The binder covers a largely helical surface of Stage III sporulation protein AB from Gemmiger, where acidic and basic side chains lie among aromatic and aliphatic ones. The binder is a nanobody of 118 residues, numbered sequentially along its chain, as is the target. All structures and binding outcomes described here are predictions, with no affinity measurements behind them.

Target sequence: MSGGVLRLAGALLALSAGYGWGTARVEQARRHTQALDEMGRVLDFIRAAILYREMDSAEILHQLRAQMPLAWLCESGDALCTVHPPTVLPPCQYAVFAECFAGLGRCGTRETVRRLDYCLARCAEFRACAGREEEKAKKLYRQAGLCLGALAVLFLL

Starting nanobody: QVQLQESGGGLVQAGGSLRLSCAASGSIFKDYDMGWYRQAPGKEREFVAAITWRGLTIYADSVKGRFTISRDNAKNTVYLQMNSLKPEDTAVYYCAVRPYYDYYRSYWGQGTQVTVSS

Here is the predicted structure of the unmutated complex.
């Protein structure tokens, strides 16, 4: 078995590792943006149910789980105020939404809608930022992984 | 600032269909909830249907399964497809739009008459 065959195998492993690492970084960013999209849909449903249908919190939770059977939503407790956000969210974002849910049902309809409007605005800000970071991750990590793999190949040849 | 133009109302026989349209001008439309309300003579204005800025649809129980709300953000237009119309659906139908982040700011159209004869 000549050194040329061993060098080619090593080069392919280096390129594969670089590509895999870059892909994993991009996927983590994608899951973050997906979680914010899910949160936006959940908050939007709660707001619409209160604003347009005047549903109580128990009915809201029941219909929400039927229409959007998200794991983090279905694994929470039996009250809307006990719903906890998905843990993929960074702690600062998680806290915003956890406080939002904890406050539901503690005040009148007008104040509840106002709080939900605030949380939806924060969600939109977080989503816009996460989307830009996802695009940066696609460019940076995938390219960086391939570039480092290519440099390793050149060193082996 | 946001101006609404309704169209598509008219007279129709019971069991028939109509499609209402509401075109909005002015502000960026994609960040708005859109909806339809109606007011029959001698009654209070009531909610009919809404479609949120994220595309969630919600309906009053009296129209669920018969009416369909949709939106076209490229045309800044919301539609209400009304099927299986009943005389009880006779009312002035109003288009309303609201930014998703501002509970107090709603814009209303002039209304369009829908009459369903027996």
């Amino acid at each position: 078995m000549s050194g040329g065959v061993l060098r080619l195998a090593g080069a392919l492993l280096a390129l594969s590792a670089g590509y895999g690492w870059g892909t994993a970084r991009v996927e983590q960013a994608r899951r973050h943006t997906q979680a914010l999209d899910e949160m936006g849909r959940v908050l939007d449903f709660i707001r619409a149910a209160i604003l347009y249908r005047e549903m109580d919190s128990a009915e809201i939770l029941h219909q929400l789980r039927a229409q959007m059977p998200l794991a983090w939503l279905c694994e929470s407790g039996d009250a809307l105020c006990t719903v906890h956000p998905p843990t993929v969210l960074p702690p600062c974002q998680y806290a915003v939404f956890a406080e939002c849910f904890a406050g539901l049902g503690r005040c009148g309809t007008r104040e509840t809608v106002r709080r939900l409007d605030y949380c939806l605005a924060r969600c939109a800000e977080f989503r816009a930022c996460a989307g830009r970071e996802e695009e940066k991750a696609k460019k940076l990590y995938r390219q960086a992984g391939l570039c480092l793999g290519a440099l390793a190949v050149l060193f082996l040849l | 600032q946001v101006q609404l133009q309704e169209s598509g109302g008219g007279l129709v026989q019971a069991g028939g269909s109509l499609r209402l349209s509401c075109a909005a001008s002015g502000s960026i439309f994609k960040d708005y909830d859109m909806g339809w309300y109606r007011q029959a003579p001698g009654k209070e204005r009531e909610f009919v249907a809404a479609i949120t800025w994220r595309g969630l649809t919600i309906y009053a129980d009296s129209v669920k399964g018969r009416f369909t709300i949709s939106r076209d953000n490229a045309k800044n237009t919301v539609y209400l497809q009304m099927n299986s119309l009943k005389p009880e659906d006779t009312a002035v139908y109003y288009c309303a739009v609201r930014p998703y982040y501002d509970y107090y700011r709603s814009y209303w159209g002039q209304g369009t008459q829908v009459t369903v004869s027996s």

In the starting model, the nanobody's CDR2 loop lies across target Asp44, Phe45 and Ala48, while CDR3 reaches target Leu51, Arg110 and Val113. Residues from all three CDRs and the framework gather around target Tyr52. Each step alters the working design, the best obtained so far, and is judged against it.

The first step makes T52K and Y100W, and the variant is predicted to be a far weaker binder. In CDR2, Thr52 hydrogen-bonds to target Asp44; in CDR3, Tyr100 rests against target Leu120. Lysine complements the aspartate in charge but may be too long for the space. The variant cannot be placed reliably, so neither change can be singled out, and both are dropped.

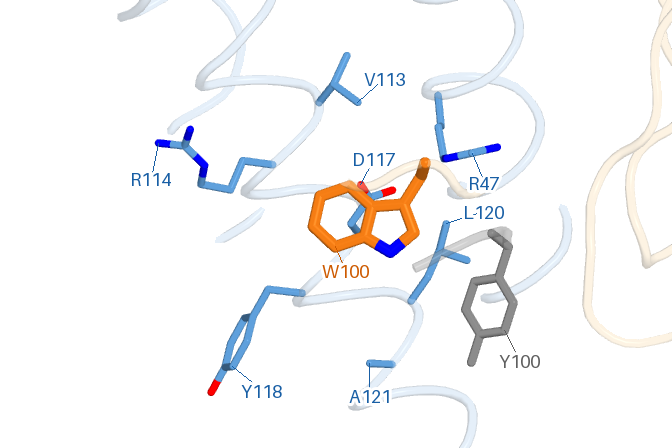
Y100W overlaid on the earlier pose near target Asp117 and Leu120, with the old side chain gray, the new one orange and target residues blue. The close-ups each come from a single predicted structure, whose polar contacts are dashed; only those that persist from model to model count as bonds in the text.

With L56M and Y59F in CDR2, the binder's predicted hold on the target stays about the same. Leu56 touches target Phe45, and the flexible methionine also reaches target Arg41 and Asp44. Position 59 bonds to target Arg53 through its backbone, which presumably makes the tyrosine hydroxyl dispensable. The working design stands.

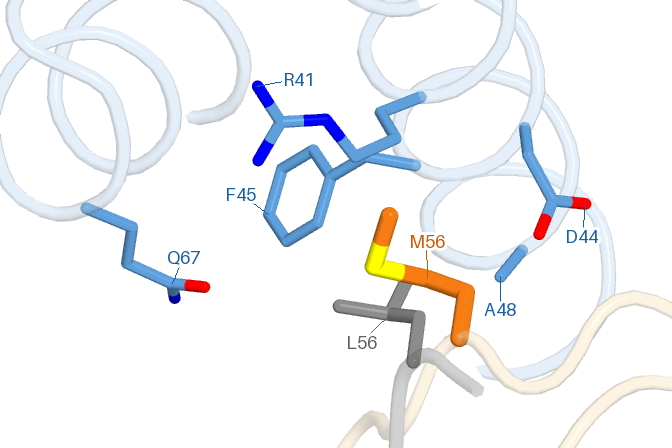
L56M beside target Arg41, Asp44 and Phe45.

If R98Q and Y103I are made in CDR3, the binder is expected to bind about equally well. Glutamine keeps the hydrogen bond from position 98 to target Tyr52 and removes a positive charge near target Arg47. Isoleucine still meets target Leu51 and Val113, but the backbone bond from position 103 to target Asp117 disappears. Gain and loss may cancel, and neither change is kept.

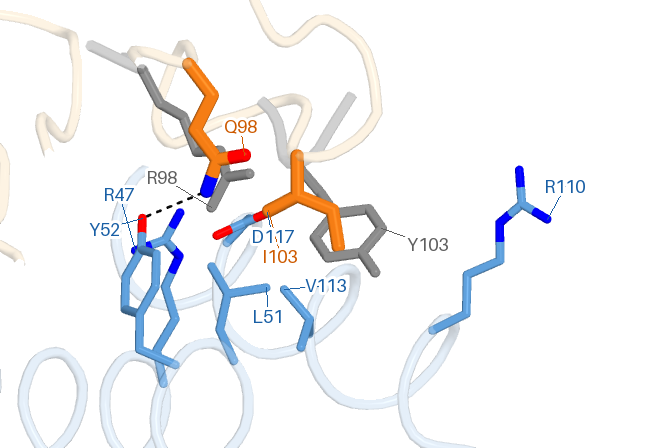
R98Q and Y103I among target Arg47, Leu51, Tyr52 and Val113.

The predicted effect of I58S with Y104H is much weaker binding. Ile58 in CDR2 sits against target Ala48, Tyr52 and Arg53, while Tyr104 in CDR3 lies along target Arg110 and hydrogen-bonds to it. No dependable complex emerges, and the pair is discarded. A small, polar serine plausibly leaves the nonpolar surface under Ile58 uncovered, although the histidine may also contribute.

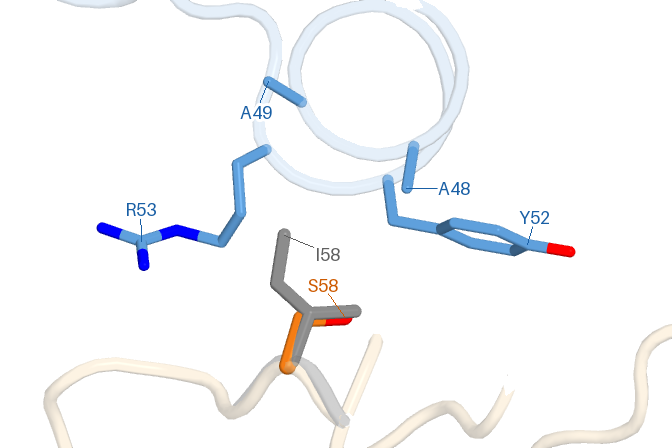
I58S overlaid on the earlier pose near target Ala48, Tyr52 and Arg53.

Next, T52A and R54Y are examined, and predicted binding is greatly diminished. Alanine has no hydroxyl to offer target Asp44, and tyrosine replaces an arginine that lies over target Gly40 and Asp44. The variant's position is uncertain, so the lost hydrogen bond is only a candidate explanation. Both changes are set aside.

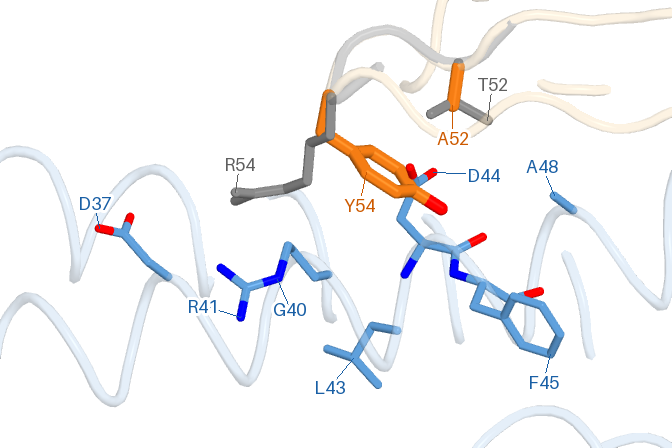
T52A and R54Y overlaid on the earlier pose near target Gly40 and Asp44.

R98K and D102G in CDR3 are expected to raise affinity. Arg98 bonds to target Tyr52 but sits close to the like-charged target Arg47; lysine instead leans on target Leu51, without that close approach. Position 102 only grazes target Asp117 before and after, although glycine removes a negative charge near it. Eased repulsion may outweigh the lost hydrogen bonds, including that from binder Tyr104 to target Arg110. Both changes enter the working design.

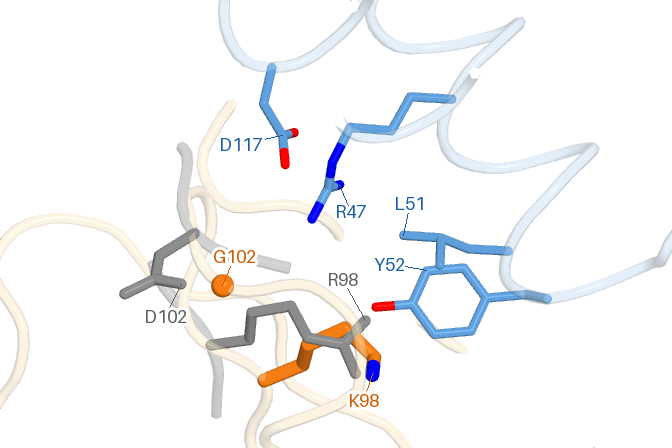
R98K and D102G with target Arg47, Leu51, Tyr52 and Asp117.

Against this new working design, the variant carrying T52S and R54F is modelled as a far weaker binder. Serine retains a hydroxyl that could serve target Asp44, while phenylalanine removes the charge of Arg54, which now touches target Gly40, Asp44 and Leu120. The model settles on no trustworthy arrangement, and the earlier contacts do not reveal why. The pair is not adopted.

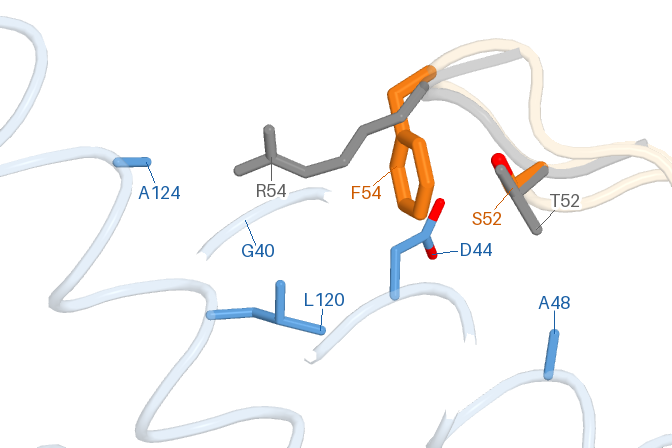
T52S and R54F overlaid on the earlier pose near target Gly40, Asp44 and Leu120.

When T52S is combined with Y100L, the predicted hold tightens. Ser52 preserves the hydrogen bond to target Asp44, so serine alone is unlikely to explain the preceding loss. Tyr100 had touched target Leu120 and made a backbone bond to target Arg47; the smaller leucine lies against target Asp117. Binder Tyr101 also gains a backbone bond to that aspartate, and binder Trp53 reaches target Leu120, suggesting that the loops settle differently. Both changes are carried forward.

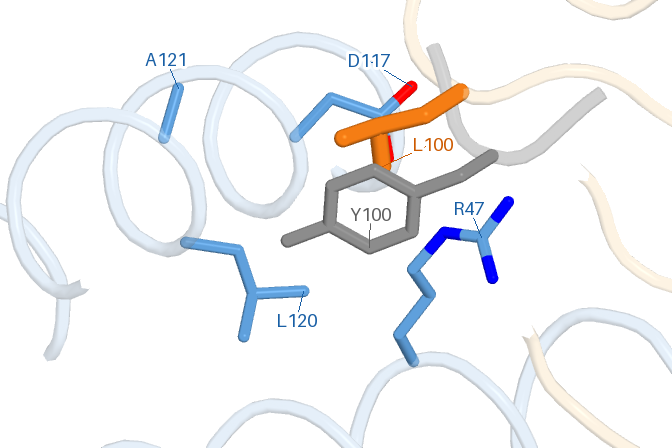
Y100L near target Arg47, Asp117 and Leu120.

If L56Y and I58L are introduced, the binder is predicted to bind far worse. Leu56 covers target Asp44 and Phe45, and Ile58 covers target Ala48, Tyr52 and Arg53. Tyrosine adds bulk and leucine moves the side-chain branch, so either might spoil a close fit. The variant has no reliable placement and is dropped.

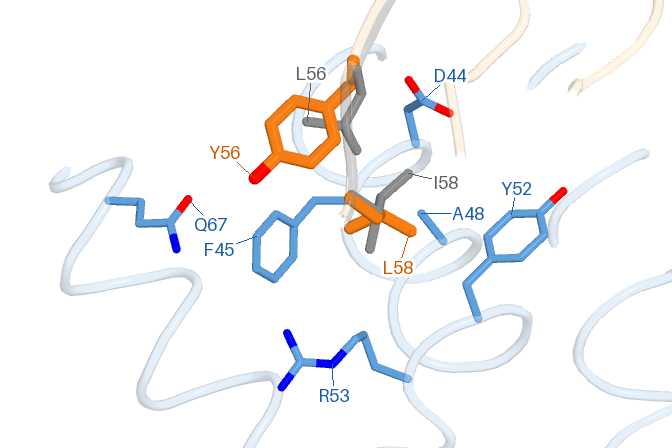
L56Y and I58L overlaid on the earlier pose near target Phe45, Ala48 and Tyr52.

The expected effect of D33P and P99R is stronger binding. In CDR1, Asp33 forms a salt bridge with target Arg47 and a hydrogen bond with target Tyr52. Proline gives up the salt bridge, nestles against target Ala48 and Tyr52, and bonds to the latter through its backbone. In CDR3, Pro99 scarcely meets the target, and arginine finds no lasting partner. The binder shifts, bringing its Asp31 and Tyr32 onto target Arg47, and Tyr32 onto target Leu51 as well. This closer seating of CDR1 may repay the contacts lost in CDR2, and both changes are retained.

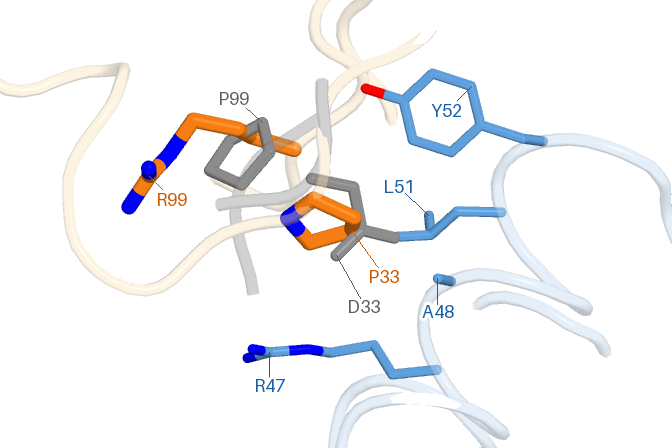
D33P and P99R, with the old binder overlaid on the new pose, near target Arg47, Ala48 and Tyr52.

S52I and Y59R are then examined, and modelled binding falls sharply. Isoleucine touches target Asp44 and Phe45 but cannot replace the serine's hydrogen bond to Asp44. Arg59 keeps the backbone bond to target Arg53. The recently gained contacts of binder Asp31 and Tyr32 vanish, perhaps because added bulk at position 52 unseats CDR1. The working design is unchanged.

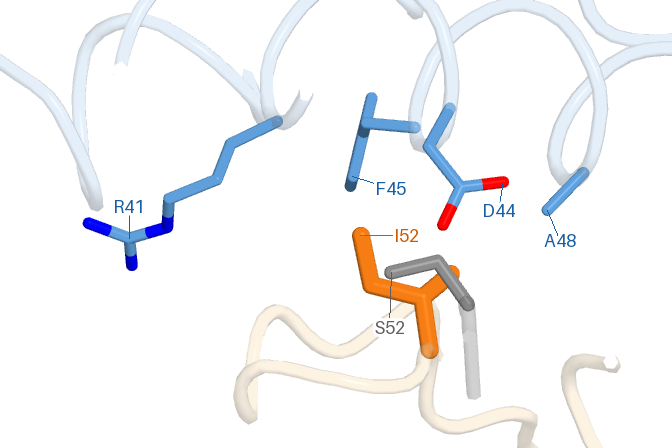
S52I beside target Asp44 and Phe45.

P33V and S52Y are expected to lower affinity greatly. Valine lacks the ring with which Pro33 restrains the backbone against target Ala48 and Tyr52. Tyrosine has a hydroxyl, but carries it much farther out than the serine that bonds to target Asp44. Crowding is plausible, though no credible complex is available to show it, and neither change is kept.

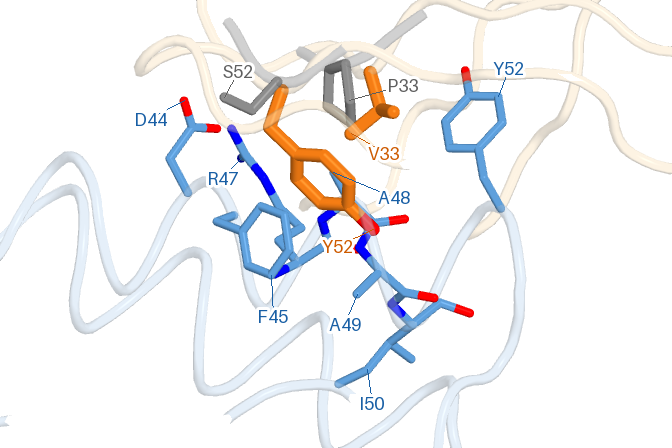
P33V and S52Y overlaid on the earlier pose near target Asp44, Ala48 and Tyr52.

Relative to the working design, the variant with R54F and Y104I is predicted to be the stronger binder. Phe54 keeps the arginine's contacts with target Gly40, Arg41 and Asp44, including a backbone bond to Asp44. It sacrifices a salt bridge to that aspartate but removes a positive charge near target Arg47. Ile104 covers target Leu51 and Thr109, as tyrosine did, and adds target Arg110. Both are adopted. Since R54F earlier accompanied a large predicted loss, its effect appears to depend on the surrounding residues and the binder's seating.

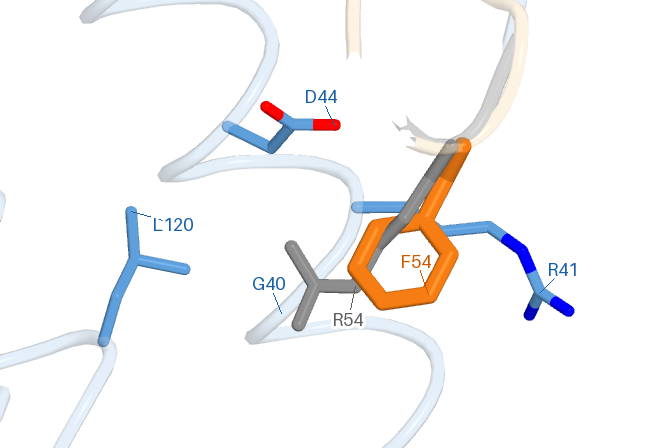
R54F beside target Gly40, Arg41 and Asp44.

With G35N and G102A present, the predicted hold loosens greatly. Gly35 in CDR1 only brushes target Tyr52, and Gly102 in CDR3 only brushes target Arg110. The variant cannot be positioned with confidence, and such faint contacts explain little, although asparagine might take up room that the target tyrosine needs. Both glycines stay.

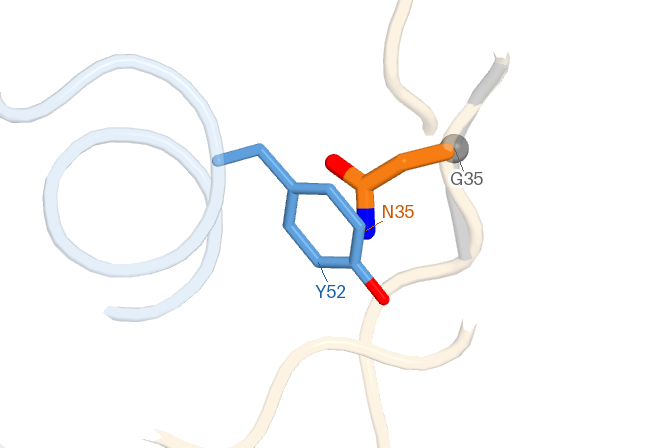
G35N overlaid on the earlier pose near target Tyr52.

If F54W and G102S are made, the binder is expected to bind about equally well. Tryptophan keeps the contacts with target Arg41 and Asp44 but loses target Gly40, while Ser102 gains a backbone bond to target Arg110. Neither is taken up. Tolerance of serine at position 102 suggests that G35N caused most of the preceding loss.

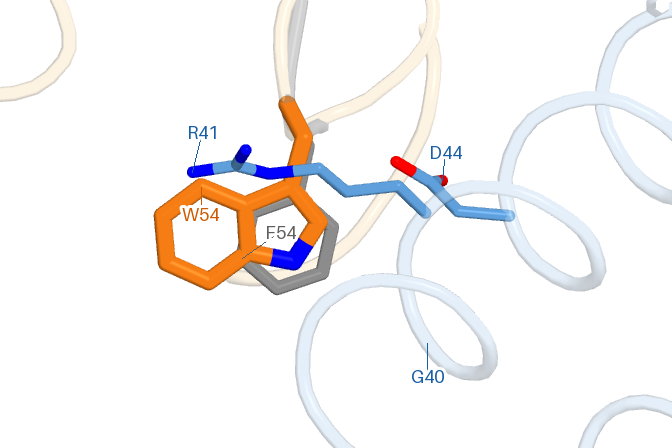
F54W beside target Gly40, Arg41 and Asp44.

The computed effect of I58Y and I104S is far weaker binding. Ile58 now fills a nonpolar patch formed by target Phe45, Ala48, Ala49 and Met55, which tyrosine may overfill. Serine would cover less of target Leu51, Thr109 and Arg110 than Ile104 does. With no dependable structure to separate these effects, both changes are rejected.

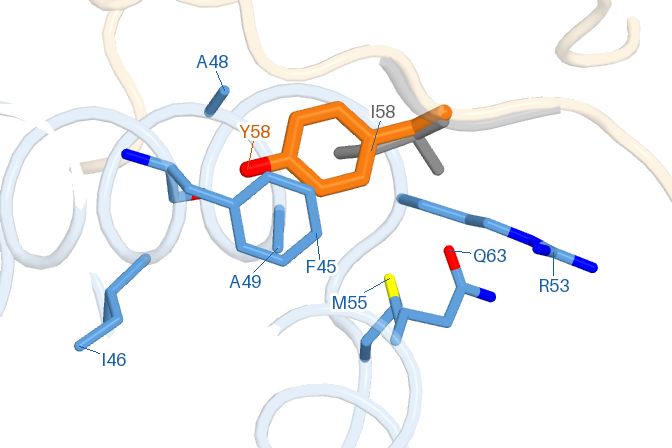
I58Y overlaid on the earlier pose near target Phe45, Ala48, Ala49 and Met55.

Y32W and S52H are examined, and predicted binding is severely diminished. Tyr32 lies against target Arg47 and Leu51 and hydrogen-bonds to target Asp117, using a hydroxyl that tryptophan lacks. Histidine puts a ring where the compact Ser52 meets target Asp44. Either could disturb the fit, but the variant's placement is unresolved, and it is discarded.

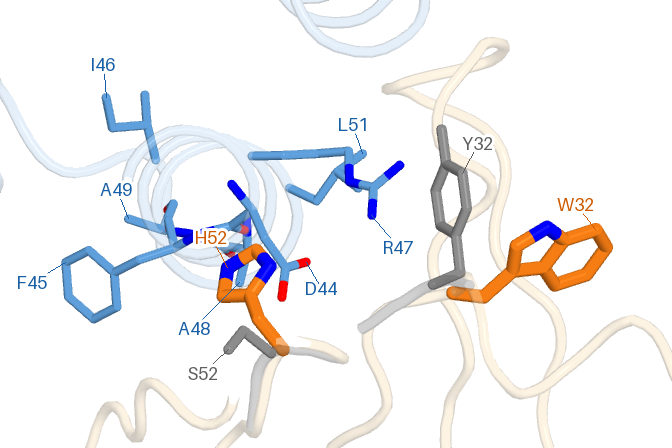
Y32W and S52H overlaid on the earlier pose near target Asp44, Arg47 and Leu51.

The best design overall therefore carries D33P, T52S, R54F, R98K, P99R, Y100L, D102G and Y104I. Its interface is modelled with confidence, and it is predicted to bind far better than the starting nanobody.

Final nanobody: QVQLQESGGGLVQAGGSLRLSCAASGSIFKDYPMGWYRQAPGKEREFVAAISWFGLTIYADSVKGRFTISRDNAKNTVYLQMNSLKPEDTAVYYCAVKRLYGYIRSYWGQGTQVTVSS

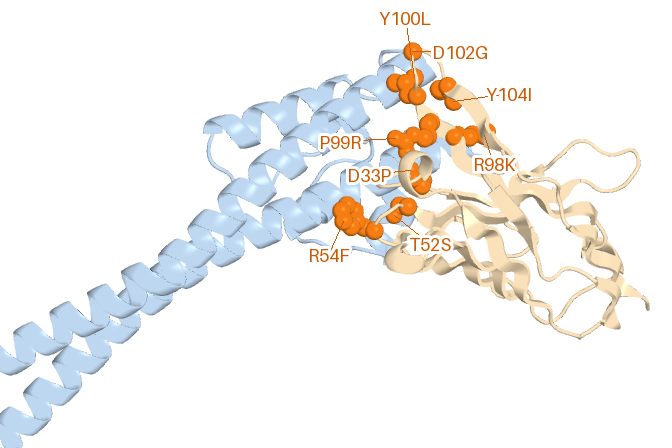
The final complex, with the target pale blue, the binder pale orange and side chains that differ from the start as orange spheres.

Although the changes come in pairs and individual credit remains an inference, the predictions favor a binder that encloses target Tyr52, here with Pro33, Tyr37, Phe47, Ala50 and Lys98. They favor a small hydroxyl side chain at binder position 52 for target Asp44, with an aromatic ring at 54 suiting the final arrangement. Binder Leu56 and Ile58 cover the nonpolar surface around target Phe45, Tyr32 spans target Arg47, Leu51 and Asp117, and Asp61 pairs with target Arg53. In CDR3, aliphatic side chains at 100 and 104 suit the stretch from target Thr109 to Arg114.

The predictions disfavor bulk or loss of the hydroxyl at binder position 52, replacement of Ile58 and, more tentatively, enlargement of Gly35 or like charges close to the target's. On this charged surface, they favor close fit and well-placed hydrogen bonds over the preservation of every salt bridge.